# A minibinder and its interface with an antiterminator

The target was the glycerol-3-phosphate responsive antiterminator from Lachnospiraceae.

Target sequence: MERRKEREIRELLDGCPVIAAVKDAESLERGIHSDIPLVFVLFGDICSIEEIVEKLKEAGKTVFVHLDLIQGLSGREVAVDFLKARTKADGIISTKINVVNYAEQQGFYTVFRVFLVDTKAYETLVKQRKQIHMDVLEILPGVMPRVIKKLVQSFPIPVIASGLIMEKEDVIEGLKAGAMAISTTNIKVWEM

Starting binder: SLRRIARRWRKFSLDILEGILENLLIRYDATKGRESPIRRWILALIKIVKRLVEEKRREEARRR

Co-folded model of the target and the binder:
Amino acid sequence: MERRKEREIRELLDGCPVIAAVKDAESLERGIHSDIPLVFVLFGDICSIEEIVEKLKEAGKTVFVHLDLIQGLSGREVAVDFLKARTKADGIISTKINVVNYAEQQGFYTVFRVFLVDTKAYETLVKQRKQIHMDVLEILPGVMPRVIKKLVQSFPIPVIASGLIMEKEDVIEGLKAGAMAISTTNIKVWEM
Amino acid sequence: SLRRIARRWRKFSLDILEGILENLLIRYDATKGRESPIRRWILALIKIVKRLVEEKRREEARRR
């Protein structure tokens, strides 16, 4: 109970309409030197993740780690324990409900990541929403304004959009649809 | 802090700032009713982005 998230997630996201999603060493370096305050880490391995997170934290960033993408970490609760013990990560991103729920219990900000490939994926998400202890819902692809709008109306927590963000206009459309932020690996979009 | 947000947002183009404003106005209307910390926070952000939009519109007019 001592690990309290210091800020309400909406205050963090409102300051950050574009989130830097880093996928390699180049984008990590660019993210460190950007003025984007929230960074999603989408790469690394069990040997490197501690250093990756430390570099970002030393640069003053809020850091969320996409646990599923860290090589050598399983999609299991013990991987959450590892990140808690060895890193100063602020949040955990996962596509797995058990990981998200456990990360929430461990005091992380939580992002549930969903690929909305069809209507069934959308319906499943809506049916399961109360079982997912998430601070943020992240949906892919990010260029579906009508779907974003429906989700924002259906969920009491922030919705962010990512995937296929190719131009500034994709960000603008997502924000106008009600996404609280847009996450992208596209460095050109970070510099709008 | 609001100052850091304003400094960051000043670097955005006009169309991004207008998108942020539209997003905030929708959310402000959705919280209509009693005053709340979240509603005050949104209002503060609206005031910031409105000022920045006006500044950018004047800047674009000068470039004509």

All structures and outcomes here were computed predictions, and none was tested by experiment.

## Helix 2 and the target's Pro17 and Ile172

The first trial was Ile16Val+Ile20Asp+Glu22Phe, all in the binder's second helix. Ile16 had rested against target Lys168, Ile172 and Met192, Ile20 against target Pro17, and Glu22 against target Lys176. The variant scored far below the starting design and could not be placed reliably on the target. Burying a charged aspartate beside a proline ring may have been costly, though the other substitutions could also have contributed.

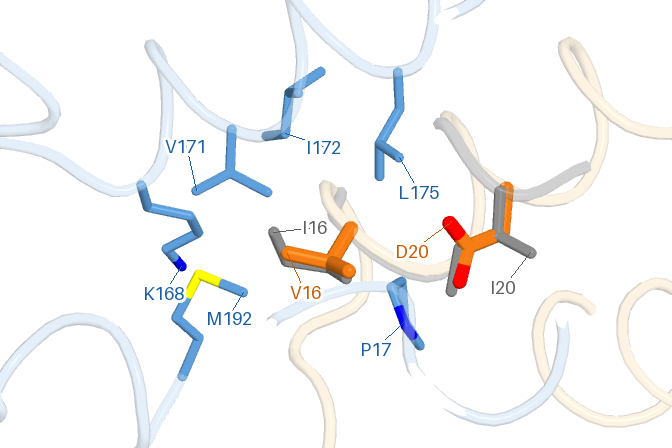
Ile16Val+Ile20Asp overlaid on the earlier pose, with old side chains gray, new ones orange and target residues, including Pro17 and Ile172, blue. These views use one predicted model apiece and draw its polar contacts as dashes; the text counts only contacts that most of the models share.

## Helix 1 and the following loop

Next came Arg8Tyr+Trp9Thr. Binder Arg8 had hydrogen-bonded to the backbone of target Gly15 and Asp35 and leaned on target Pro37, while Trp9 only grazed the target around Asp14. By the model, this variant was far less likely to bind than the start. No dependable pose emerged, perhaps because tyrosine cannot donate several hydrogen bonds as arginine does.

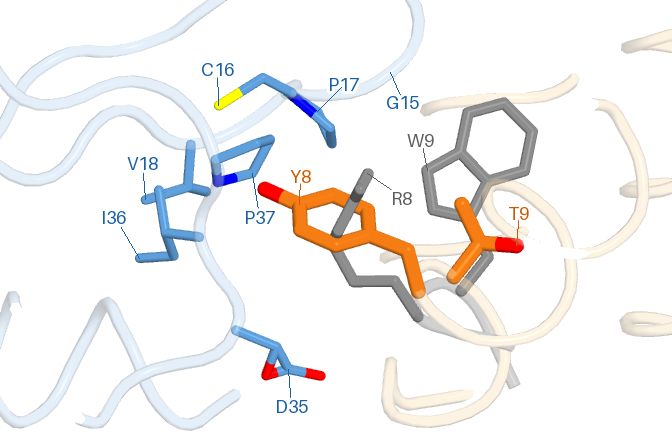
Arg8Tyr+Trp9Thr overlaid on the earlier pose near target Gly15, Asp35 and Pro37.

Arg8Tyr+Ile16Trp+Ile38Val revisited binder Arg8 and Ile16 and also shortened Ile38, which touched target Arg10 from helix 3. It greatly underperformed the start in silico, leaving its position uncertain. Tryptophan may have been too bulky for the space between target Ile172 and Met192, but its effect could not be separated from the others.

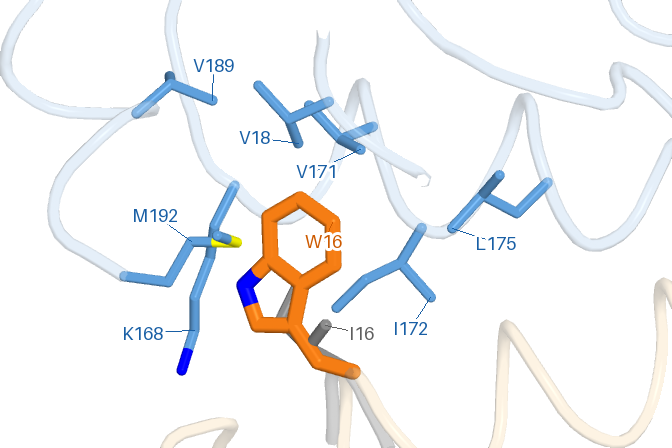
Ile16Trp among target Lys168, Ile172 and Met192.

In Ile5Tyr+Phe12Ile+Asp15Asn, the replaced residues had touched target Gly15, Pro17, and Lys168 and Ile172, respectively, with binder Asp15 forming a salt bridge to that lysine. The combination was predicted to be very harmful and gave no trustworthy complex. Neutral asparagine cannot keep a salt bridge, and tyrosine may have crowded the target's backbone.

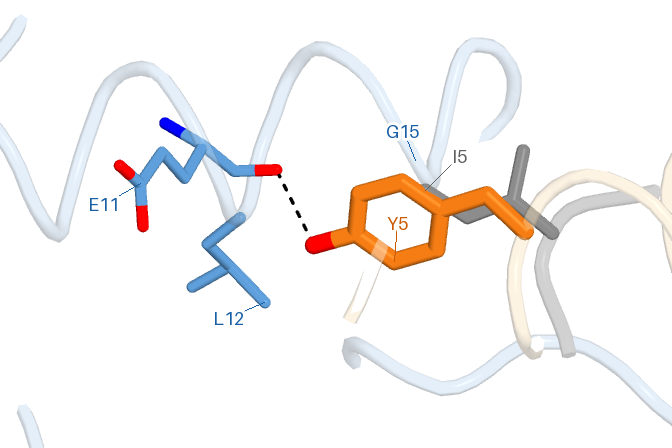
Ile5Tyr beside target Glu11, Leu12 and Gly15.

Arg8Leu+Glu22Ser exchanged the binder's backbone-bonding arginine and the glutamate lying against target Lys176. This variant scored below the start. Leu8 touched target Asp35 and Pro37 without hydrogen bonds, and Ser22 scarcely reached target Lys176. Either loss could explain the decline.

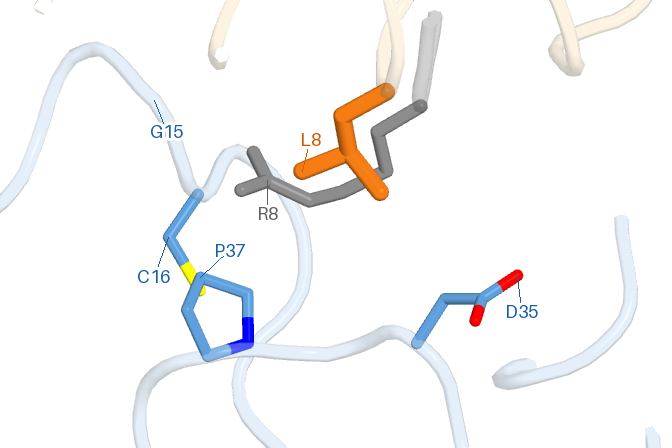
Arg8Leu near target Gly15, Asp35 and Pro37.

Lys11Val+Phe12Met+Ile16Gln changed binder Lys11, which had a salt bridge with target Asp35, along with the residues covering target Pro17 and Ile172. It was predicted to bind much more weakly than the start, and its placement was unresolved. Removing a charge pair while putting a polar amide on a largely greasy patch was a plausible cause.

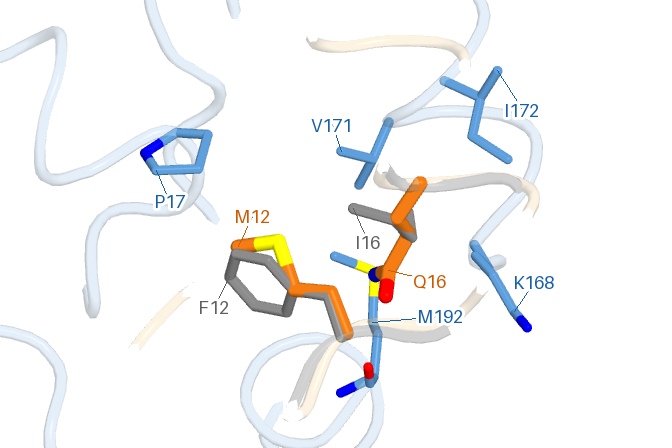
Phe12Met+Ile16Gln overlaid on the earlier pose near target Pro17, Ile172 and Met192.

## Helix 2 along the target's Leu175 to Met180

Asn23Ser+Ser36Gly+Ile38Val was also made from the starting design. Binder Asn23 had touched target Leu175 and hydrogen-bonded to the backbone there and at Ala179. Binder Ser36, in a loop, had no lasting contact, and Ile38 met target Arg10. The variant scored far above the start and became the best design so far.

Ser23 kept the bond to target Ala179 and nestled against target Leu175 and Gly178, while Val38 still met target Arg10. In helix 1, Ser1 gained a backbone hydrogen bond to target Glu11, Ile5 reached target Asp14, and Trp9 bonded to that aspartate's backbone, although binder Lys11 lost its salt bridge. The smaller serine may have let the whole binder settle differently, but no substitution was tested alone.

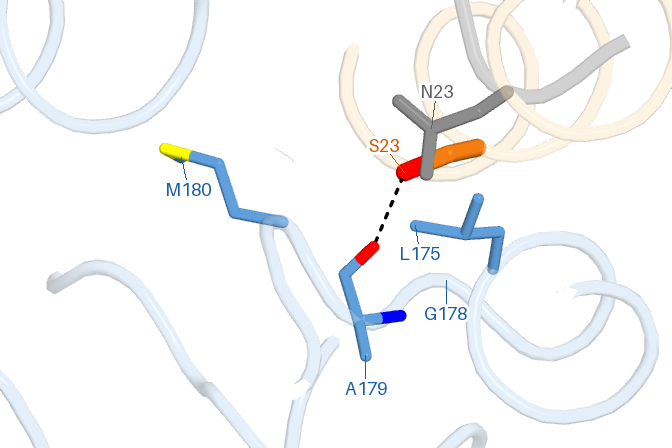
Asn23Ser against target Leu175, Gly178 and Ala179.

Asp15Glu+Gly19Glu+Arg27Phe was built on this new design. Binder Asp15 had paired with target Lys168, Gly19 had skimmed target Leu175 and Lys176, and Arg27 had formed a salt bridge with target Asp14 while lying on target Met180. The model found the variant far less likely to bind and offered no reliable pose. Phenylalanine could not replace the arginine's charge, and glutamate may not have fitted where glycine had been.

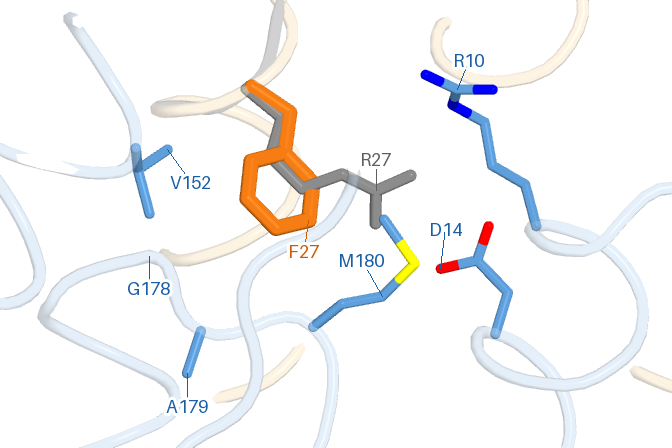
Arg27Phe overlaid on the earlier pose near target Arg10, Asp14 and Met180.

Ile20Lys+Leu24Asn put polar side chains where binder Ile20 had covered target Pro17 and Leu24 had brushed target Asp14. It scored far below the best design so far. Lys20 touched target Pro17 and Leu175 and even hydrogen-bonded to the backbone of target Met180, while binder Ser1 lost its bond. These contacts hardly explained so large a drop, though partly burying a charge might.

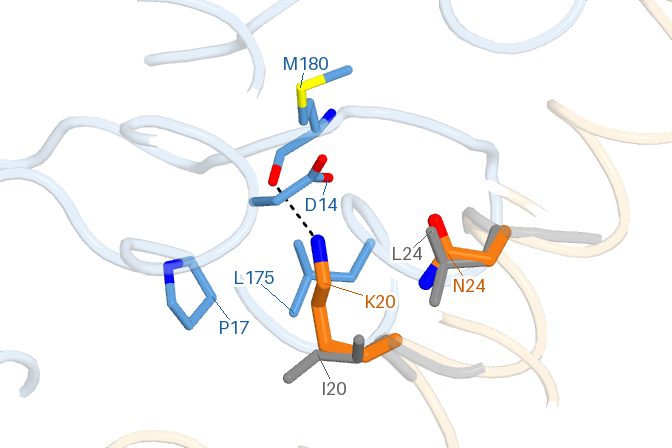
Ile20Lys+Leu24Asn near target Asp14, Pro17, Leu175 and Met180.

Phe12Tyr+Ser23Asn+Gly36Ser added a hydroxyl to the ring on target Pro17 and restored two starting residues, one beside target Gly178 and one in the noncontacting loop. It underperformed the best design so far in silico. Tyr12 stayed on target Pro17 and Asn23 resumed its original bonds, but the contacts gained by binder Ser1, Ile5 and Trp9 vanished. That fitted the idea that serine at position 23 helped seat the binder, without proving it.

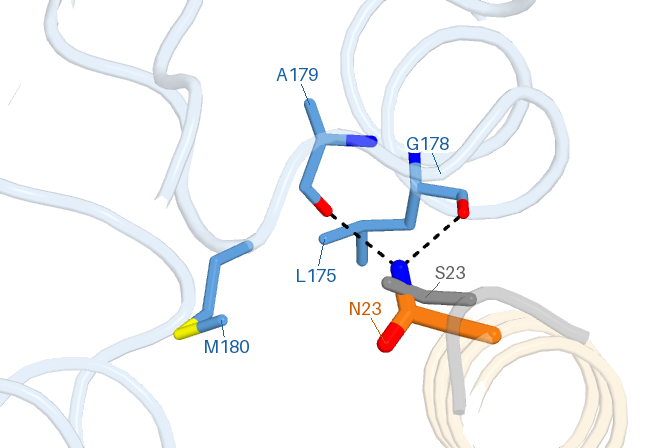
Ser23Asn beside target Leu175, Gly178 and Ala179.

Gly19Ala+Glu22Gln addressed the glycine hovering over target Leu175 and the glutamate on target Lys176. The pair was predicted to be helpful and was carried forward. Ala19 contacted target Ile172 and Leu175, and Gln22 added a hydrogen bond to the backbone of target Lys176, though binder Ser1 lost its bond. Alanine's methyl group probably filled a small gap and steadied the helix, but the glutamine may have shared the credit.

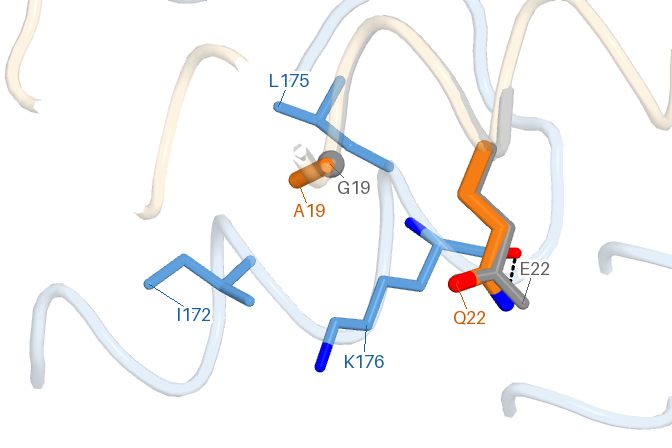
Gly19Ala+Glu22Gln against target Ile172, Leu175 and Lys176.

## Helix 3 and the middle of helix 2

Arg8Gln+Ala19Asn+Trp41Tyr spanned all three helices. Binder Arg8 had lain on target Pro37 and Ala19 on target Ile172 and Leu175, while Trp41 had covered target Arg10 and Glu11 and hydrogen-bonded to target Asp14. Predicted binding was much weaker than for the best design so far, with no credible pose. Asparagine may have been too large and polar for its niche, and tyrosine may have missed the tryptophan's bond.

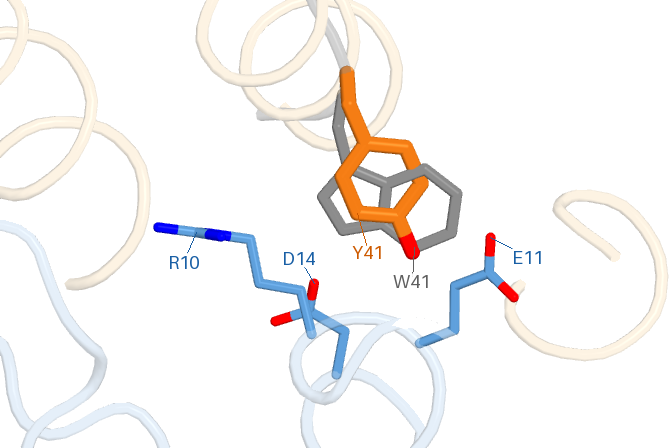
Trp41Tyr beside target Arg10, Glu11 and Asp14.

Ala19Asn+Gln22Met+Val38Ala replaced the same alanine, the glutamine bonded to target Lys176 and the valine on target Arg10. It too scored far below the best design so far and could not be positioned with confidence. The recurrence of Asn19 cast suspicion on it, although methionine also gave up a hydrogen bond and Ala38 offered less surface.

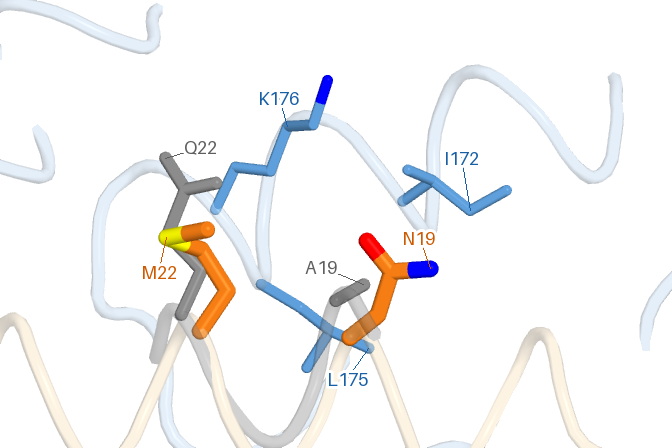
Ala19Asn+Gln22Met near target Ile172, Leu175 and Lys176.

## Helix 2 and its flanking loops

In Phe12Leu+Ser13Pro+Ile26Val, binder Phe12 had touched target Pro17, Ser13 had hydrogen-bonded to target Lys168, and Ile26 had met target Lys149, Ala177 and Gly178. The variant outperformed the best design so far in silico and replaced it.

Leu12 and Pro13 made only glancing contact, and Val26 kept target Ala177 and Gly178. Binder Ala30 reached target Val152, and Ser23 traded its contact with target Gly178 for a bond to the backbone of target Leu175, while binder Gln22 lost its hydrogen bond. Proline may have stiffened the loop, or valine may have let the helix approach more closely.

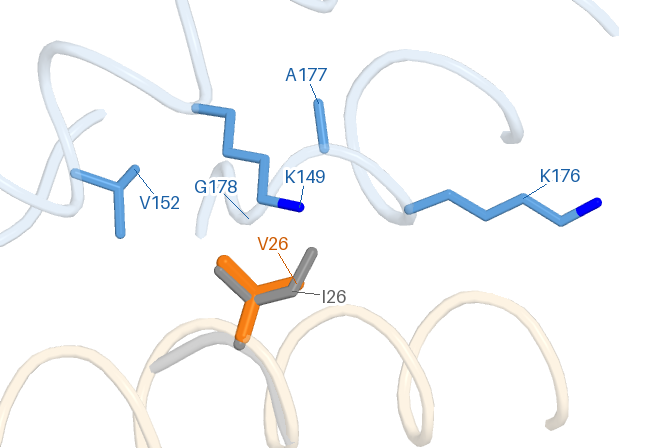
Ile26Val near target Lys149, Val152, Ala177 and Gly178.

Ala19Trp+Ser23Met+Arg34Met replaced the two small residues on target Leu175 and a loop arginine that grazed target Pro156. It was predicted to be very harmful, and no reliable complex formed in the model. Bulky side chains probably held helix 2 away from the target, and methionine could not supply serine's hydrogen bonds.

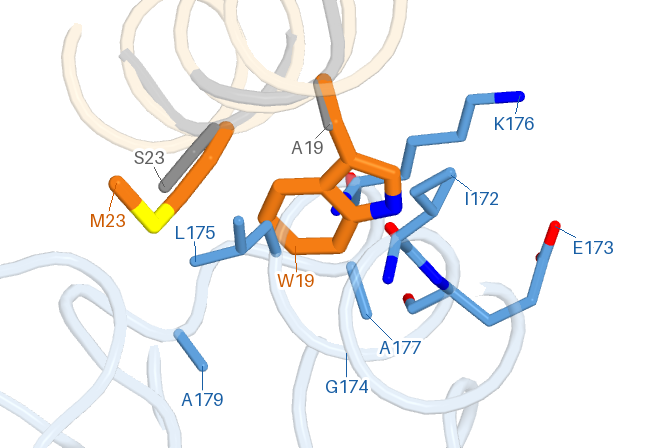
Ala19Trp+Ser23Met overlaid on the earlier pose near target Ile172, Leu175 and Ala179.

## The whole interface

The best design overall carried Phe12Leu+Ser13Pro+Gly19Ala+Glu22Gln+Asn23Ser+Ile26Val+Ser36Gly+Ile38Val. It scored far above the start, with a confidently predicted interface.

Final binder: SLRRIARRWRKLPLDILEAILQSLLVRYDATKGREGPVRRWILALIKIVKRLVEEKRREEARRR

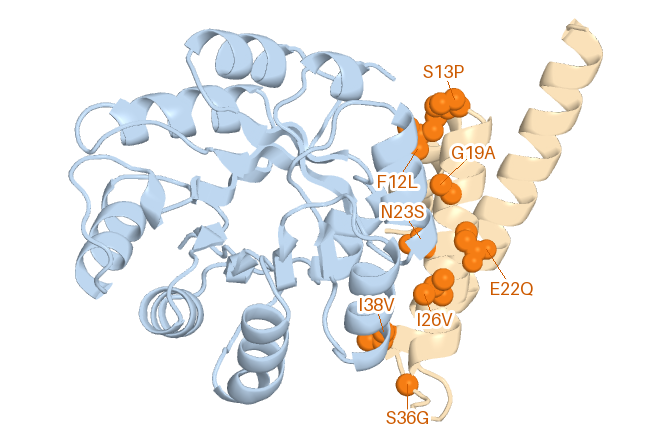
The final complex, with the target pale blue, the binder pale orange and side chains that differ from the start as orange spheres.

The predictions favored small side chains where helix 2 crossed target Ile172 to Ala179: alanine at binder position 19, a hydrogen-bonding serine at 23 and valine at 26. Beside them, they favored keeping hydrophobic Ile16 and Ile20, flanked by salt bridges from binder Asp15 to target Lys168 and from binder Arg27 to target Asp14. On the outer helices, binder Arg8 and Trp9 supplied hydrogen bonds to the target's backbone, and Trp41 bonded to target Asp14.

The predictions disfavored variants with bulk at binder positions 16, 19 or 23, polar or charged residues at 16, 19 or 20, or a replacement for Arg8. Because every trial combined substitutions, these preferences were better supported as a pattern than one by one.